Student: The target is a DUF4038 domain-containing protein: MGLDMYAYAAANEKQYEEYWNNGEYDPDTKDYVNTAVRKPKELAYWRKHPNLHGWFRQEWESQGNTGDFNGDQLEITWDMLDRLEQVVVNGELPGTSGFFFGDGADDYYRKQDLEFVKQARAELFLGLRVFYNSSW

The starting binder is a nanobody: QVQLVESGGGLVQAGGTLKLSCAASGSIDIILGMAWYRQAPGKQRELVASITDDGRIVYADSVKGRFTISKDNAENTLYLRMNSLKPEDTAVYYCKALIETRSSEYLYWGQGTQVTVSS

Backbone model:
């Protein structure tokens, strides 16, 4: 049991859920497929990075959202990436603690976080939209 | 310092063809993406076409099948071949690039080149 975090590029905010919720099981590949909706491009996956999750939660809440931020999609904008990059470079990700969150070390994840920023900017530059989601 | 310089704009009759170029120069480590935007009078700047360093391409629906984006990596030059031009294609066309320098990514814009399509 733990925090799974993922980011993806898609054409719109509904594509991820439509792809996964409306897929059909293919017994030949033993996997779910969806022929009506393109699969979103996966950009990043983190296992248990609570400081980053906390930063995304603050952004999500600043938009007027409330709740547990569990399975709740957040769109990532260019301005957010600029601010996140500064926070990661300066070692200023917010501290988080809780039953389902570990105490993340900023240096351990720093490379992965900056690589996400780089990949996300490329998708935004191409004209796609970027989203973050999590489950815990 | 990075500079983007557009060329190839001008006046053309409807149905005609133009080829735009955008040369990138300066202290460039990697060009991660290049794009063409346009802005007609009284309208917001809109994406026309984009291409990433891994070769993915996006076109605006209004230009699909008529415009072709391409790049020359050796010359750091972006092209836009515009066929079957229409009066509604009249705009200033801007080159945009996402360029990595010293492990940071920056957006650069050119000065723009005017394209005018007469009926």
């Amino acid at each position: 049991m733990g925090l799974d975090m993922y980011a993806y590029a898609a054409a719109n905010e509904k594509q991820y859920e439509e792809y996964w919720n409306n897929g059909e099981y293919d017994p030949d590949t033993k996997d779910y497929v969806n022929t009506a909706v393109r699969k979103p491009k996966e950009l990043a996956y983190w296992r248990k990075h609570p400081n980053l999750h906390g930063w995304f939660r603050q952004e999500w809440e600043s938009q007027g959202n409330t709740g547990d931020f569990n399975g709740d999609q957040l769109e990532i904008t260019w301005d957010m990436l600029d601010r996140l990059e500064q926070v990661v470079v300066n070692g200023e990700l917010p501290g988080t603690s809780g039953f389902f969150f570990g105490d993340g070390a900023d240096d351990y994840y720093r490379k992965q976080d900056l690589e996400f920023v780089k990949q996300a900017r490329a998708e935004l530059f191409l004209g796609l939209r970027v989203f973050y989601n999590s489950s815990w | 310092q990075v500079q983007l310089v557009e060329s190839g704009g001008g006046l053309v009759q409807a149905g005609g063809t133009l080829k735009l170029s955008c040369a990138a120069s300066g202290s460039i480590d990697i060009i991660l993406g290049m794009a063409w935007y346009r802005q007609a009078p009284g309208k917001q700047r809109e994406l026309v076409a984009s291409i990433t360093d891994d070769g993915r391409i996006v076109y605006a629906d209004s230009v699909k099948g008529r415009f072709t984006i391409s790049k020359d990596n050796a010359e750091n030059t972006l092209y836009l071949r515009m066929n079957s031009l229409k009066p509604e294609d009249t705009a200033v066309y801007y080159c945009k690039a996402l360029i990595e320098t010293r492990s940071s990514e920056y957006l650069y814009w050119g000065q723009g080149t005017q394209v005018t399509v007469s009926s």

Numbering each chain sequentially, without an antibody scheme, how does the binder sit?

Tutor: The structures and outcomes we discuss all come from computation, and none is a measurement. The nanobody meets a mostly helical patch. Its A35 in CDR1 and K96, L98 and L107 in CDR3 gather around target F125, with both leucines also reaching target W78. In CDR2, S50, T52, R56 and V58 surround target L126. Binder R56, E100 and E105 form salt bridges with target E123, K118 and R121, respectively.

Student: The first binder mutation is G to Q at position 33, in CDR1, where the glycine only grazes target F125. What happens?

Tutor: The calculation disfavors it relative to the start, which remains our reference, the best design so far. The mutant cannot be placed reliably on the target. There may be too little room for a side chain, or the loop may need glycine's backbone freedom.

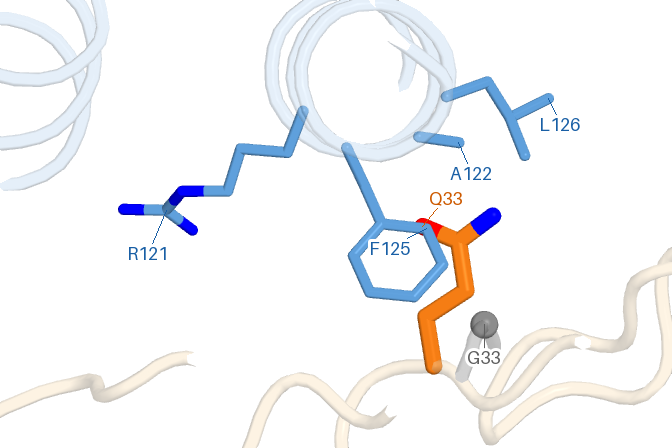
G to Q at position 33, with the old residue gray, the new one orange, and target R121, A122, F125 and L126 blue. In every panel, a dashed line is a polar contact in that particular model; some don't hold up in repeat predictions, and the text doesn't count them.

Student: Next door, the leucine just brushes target K118. What about L to F at position 32?

Tutor: This mutant is less likely to bind, by the model. Its placement is uncertain, so contacts offer no explanation, though a rigid aromatic ring may be awkward to accommodate here.

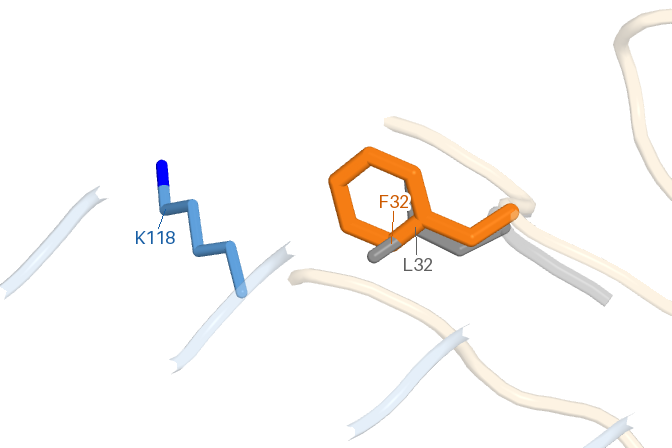
L to F at position 32, with target K118.

Student: And L to A at position 107, where the leucine rests against target W78 and F125?

Tutor: It is disfavored, and no dependable binding arrangement emerges. Cutting leucine back to a methyl group probably removes hydrophobic cover from those aromatic rings.

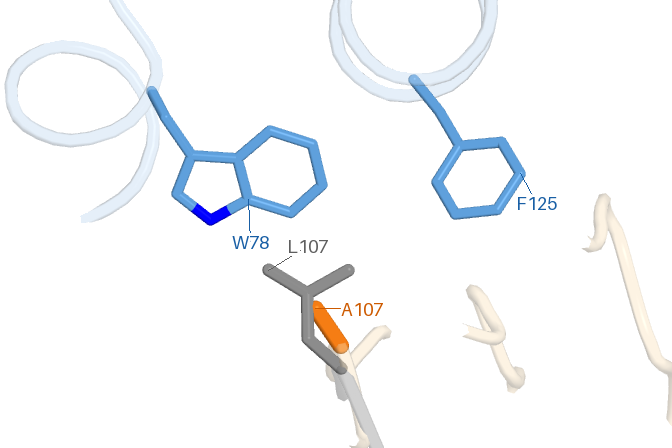
L to A at position 107, with target W78 and F125.

Student: Binder V58 lies against target L126. How does V to L at position 58 fare?

Tutor: The calculation strongly favors it, and it becomes the reference. The leucine keeps the contact with target L126 and reaches G127 and L128 in the adjoining loop. Its extra length seems to extend the packing past the end of the helix.

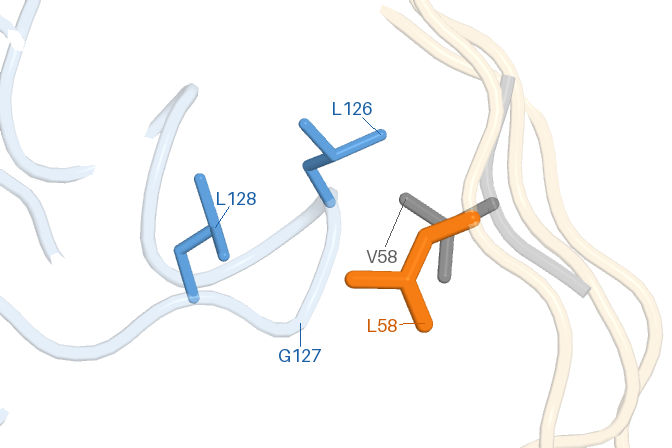
V to L at position 58, with target L126, G127 and L128.

Student: With L58 carried forward, what does G to I at position 33 do to that faint contact with target F125?

Tutor: The model finds the mutant far less likely to bind and gives it no trustworthy position. Although the nearby target surface is hydrophobic, a branched side chain may crowd the interface or strain the loop.

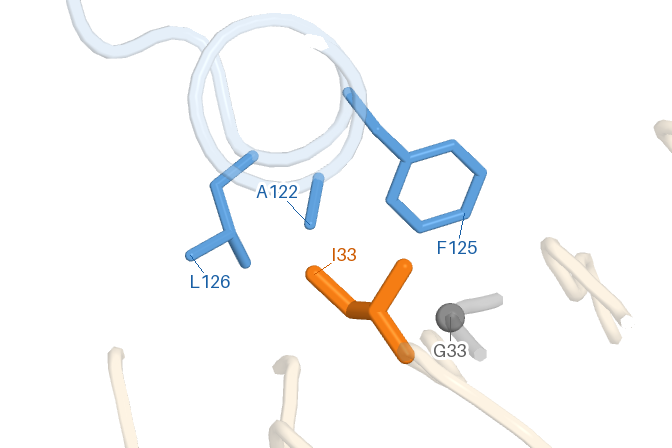
G to I at position 33, with target A122, F125 and L126.

Student: Binder T52 also touches target L126. What comes of T to I at position 52?

Tutor: Binding becomes much more likely, by the model, so I52 joins L58 in the reference. Isoleucine still contacts target L126, and binder L32 now settles against target K118. Replacing a hydroxyl with hydrocarbon while keeping the branched shape plausibly gives the target leucine a better partner.

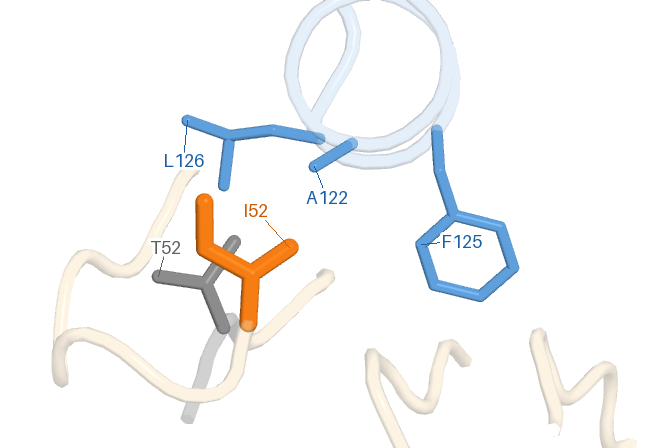
T to I at position 52, with target A122, F125 and L126.

Student: In CDR3, T101 has no lasting contact with the target. What about T to R at position 101?

Tutor: The calculation has no real preference, and the reference stays. Arginine finds no steady partner either, which probably explains why the added charge matters so little.

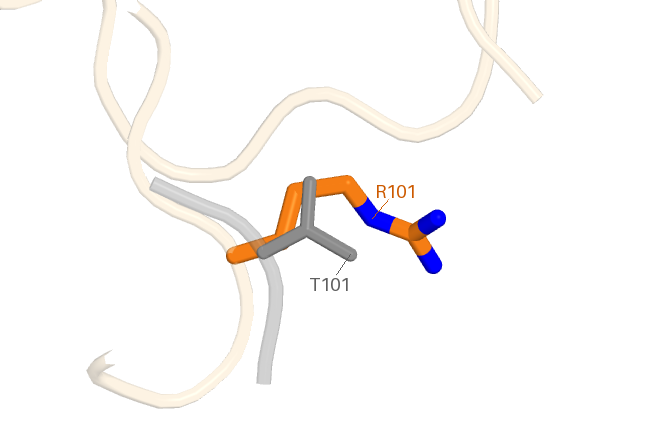
T to R at position 101, with no target residue near enough to draw.

Student: Binder R56 bridges to target E123 and lies against target L126 and K41, despite sharing the lysine's positive charge. How does R to Y at position 56 turn out?

Tutor: It is disfavored by the calculation. Tyrosine still touches target K41 and L126, and binder D54 gains a salt bridge to that lysine, but the bridge to target E123 disappears. The lost pairing appears to be worth more than the new one and the relief from repulsion.

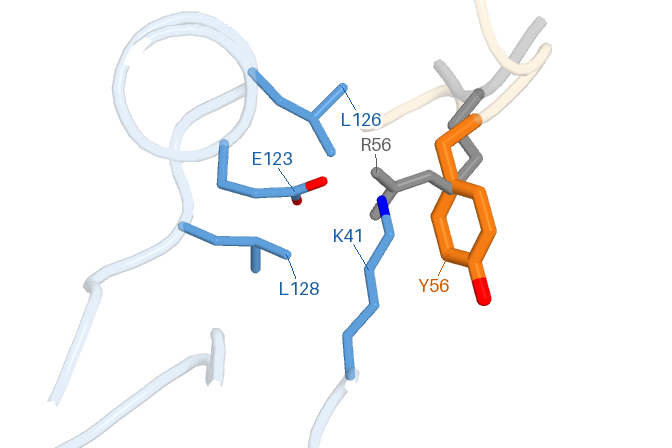
R to Y at position 56, with target K41, E123, L126 and L128.

Student: Back at the glycine that skims target F125, what about G to A at position 33?

Tutor: The calculation strongly disfavors it, with no reliable complex to inspect. Glutamine, isoleucine and now even alanine lose to glycine, suggesting a need for either its tiny size or its unusual backbone angles.

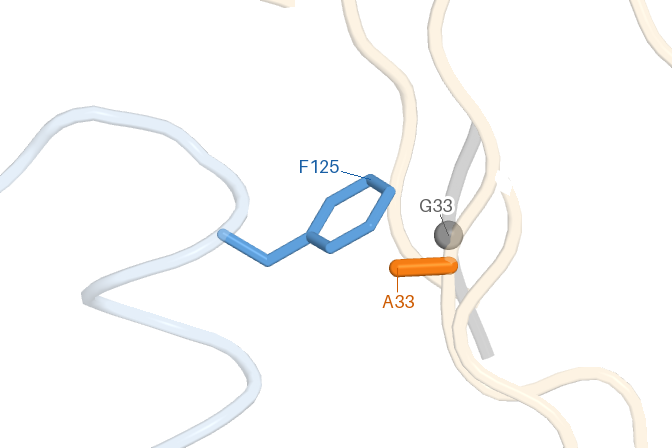
G to A at position 33, with target F125.

Student: Binder L98 now sits among target W78, R121 and F125. What follows from L to V at position 98?

Tutor: That mutant is much less likely to bind, by the model, and its docking is unresolved. Valine is hydrophobic too, but it is shorter and branches closer to the backbone, so it probably cannot fill the same space.

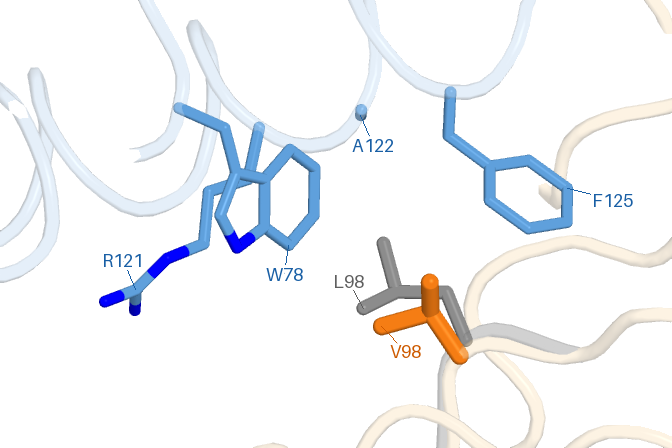
L to V at position 98, overlaid on the reference pose, with target W78, R121, A122 and F125.

Student: Binder A35 meets the side of the patch formed by target F125. How about A to Y at position 35?

Tutor: It is heavily disfavored, and the model cannot settle on a placement. Alanine likely fits a tight space beside target F125 that cannot take another ring.

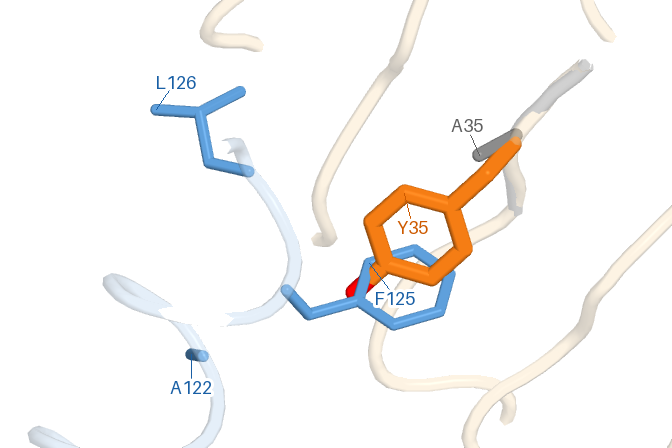
A to Y at position 35, overlaid on the reference pose, with target A122, F125 and L126.

Student: In the reference, L32 leans on target K118. What does L to E at position 32 do?

Tutor: The predicted likelihood of binding is about the same, so leucine stays. Glutamate makes only glancing contact with target K118, with no salt bridge. Opposite charges placed near each other do not necessarily pair.

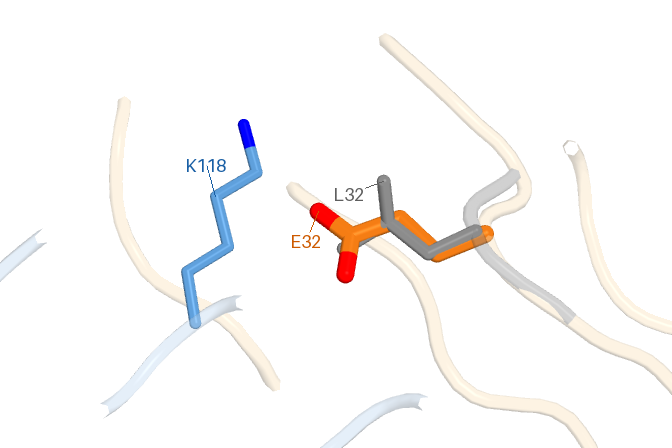
L to E at position 32, with target K118.

Student: And A to W at position 97, where the alanine hardly reaches target F125?

Tutor: It is neither favored nor disfavored, and is not kept. Tryptophan remains at the fringe of target F125, while binder L32 loses its packing against target K118. The side chain at 97 may point away from the interface, so its bulk adds little.

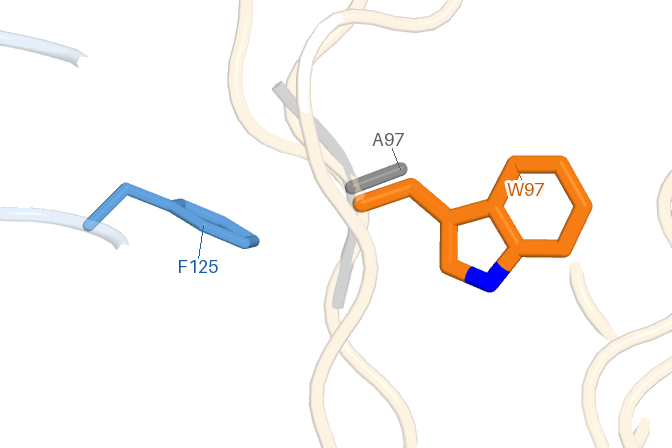
A to W at position 97, with target F125.

Student: Binder E105 touches target K118 and forms a salt bridge with target R121. What happens with E to Q at position 105?

Tutor: The calculation favors it, and Q105 enters the reference. Glutamine lies along both target residues and hydrogen bonds to R121. Elsewhere, binder L98 gains contact with target A122, binder E100 nestles against target K118, and binder S104 hydrogen bonds to target E85. The neutral amide may let CDR3 seat more closely while preserving a polar link.

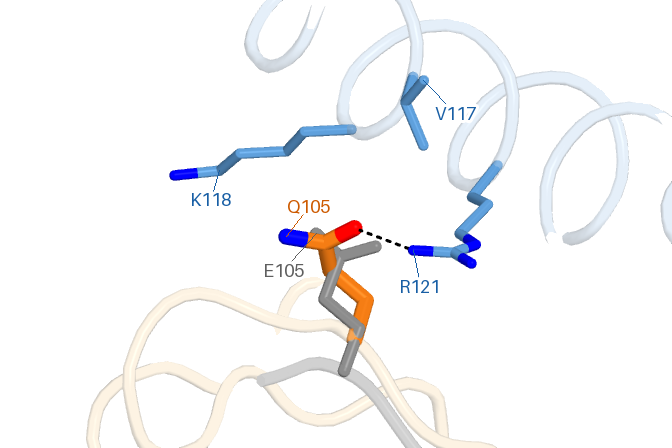
E to Q at position 105, with target V117, K118 and R121.

Student: Starting from that glutamine, with its packing and its hydrogen bond to target R121, what about Q to L at position 105?

Tutor: By the model, binding is less likely. Leucine still touches target K118 and R121 but cannot make the hydrogen bond. The contacts just gained by binder L98, E100 and S104 vanish, although binder L58 picks up target L128. The amide seems to help organize the loop, and Q105 stays.

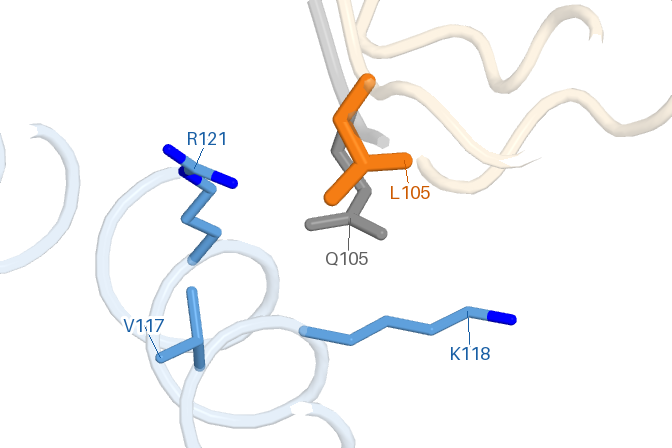
Q to L at position 105, with target V117, K118 and R121.

Student: Returning to the alanine against target F125, how does A to M at position 35 fare?

Tutor: The calculation disfavors it. Methionine keeps that contact, binder D54 gains a salt bridge to target K41, and binder S104 gains a hydrogen bond to target R121. Those gains do not explain the result. Crowding would fit both mutants at this position, with flexible methionine easier to accommodate than tyrosine.

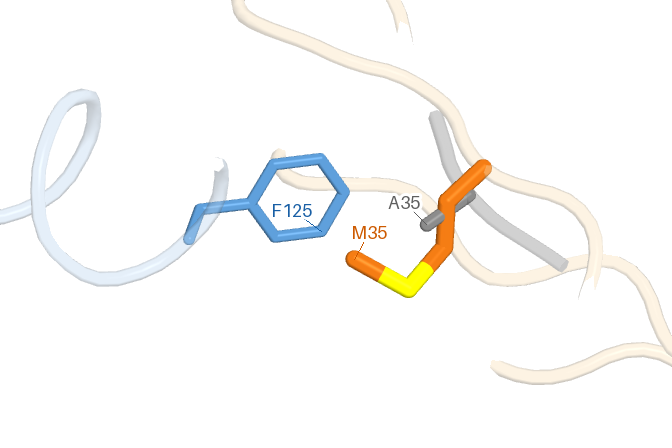
A to M at position 35, with target F125.

Student: What about L to I at position 32, where the leucine rests on target K118?

Tutor: The model rates it about as likely to bind, leaving the reference unchanged. Isoleucine touches target K118 and A122, while binder L98 loses its contact with A122. That looks like an even trade.

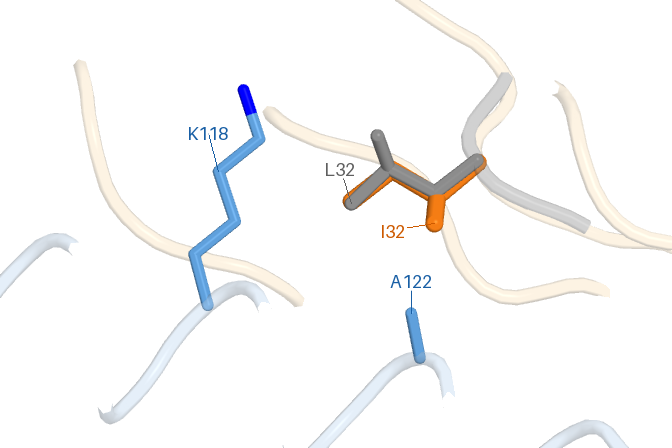
L to I at position 32, with target K118 and A122.

Student: Binder I30, in CDR1, has only marginal contact with target K118. What does I to Y at position 30 do?

Tutor: The calculation is essentially indifferent, so isoleucine stays. Tyrosine makes no persistent target contact, suggesting that this position lies outside the working interface.

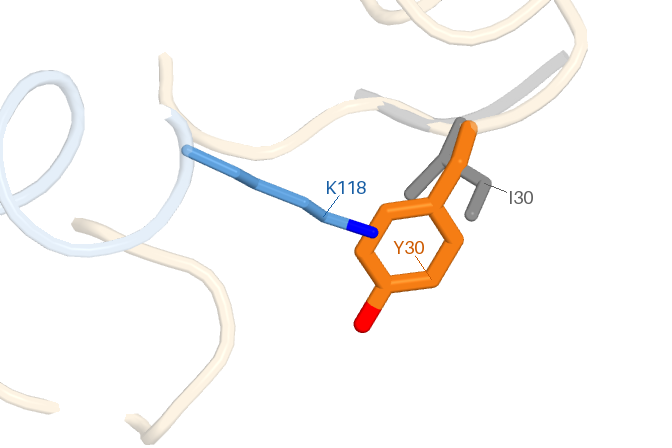
I to Y at position 30, with target K118.

Student: Which design comes out best overall?

Tutor: The one combining V to L at position 58, T to I at position 52 and E to Q at position 105. By the model, it is far more likely to bind than the start, and its interface is predicted with confidence.

Its sequence is: QVQLVESGGGLVQAGGTLKLSCAASGSIDIILGMAWYRQAPGKQRELVASIIDDGRILYADSVKGRFTISKDNAENTLYLRMNSLKPEDTAVYYCKALIETRSSQYLYWGQGTQVTVSS

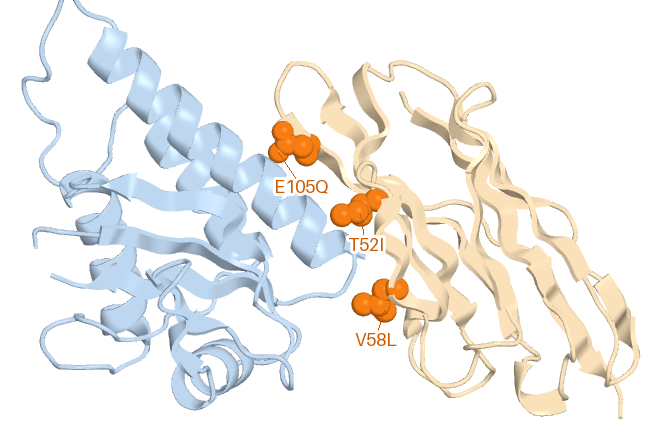
The final complex, with the target pale blue, the binder pale orange, and side chains that differ from the start as orange spheres.

Student: So what does this target want from a binder?

Tutor: The predictions favor well-fitted hydrophobic side chains around target W78, F125 and L126. Binder L98 and L107 cover the aromatic rings, with A35 and K96 also against F125. Binder I52 and L58 flank target L126, while binder S50 hydrogen bonds to its backbone.

Around that core, they favor specific polar partners: arginine at binder position 56 for target E123, and glutamine at 105 for target R121. Binder E100 and S104 pair with target K118 and E85, though no mutant tests them directly.

The mutations at binder positions 30, 97 and 101 make little predicted difference, and position 32 accepts isoleucine or glutamate, although phenylalanine is disfavored in the starting design. The predictions argue against shortening the binder's leucines at 98 and 107, giving up the polar links at 56 and 105, enlarging A35, or replacing G33.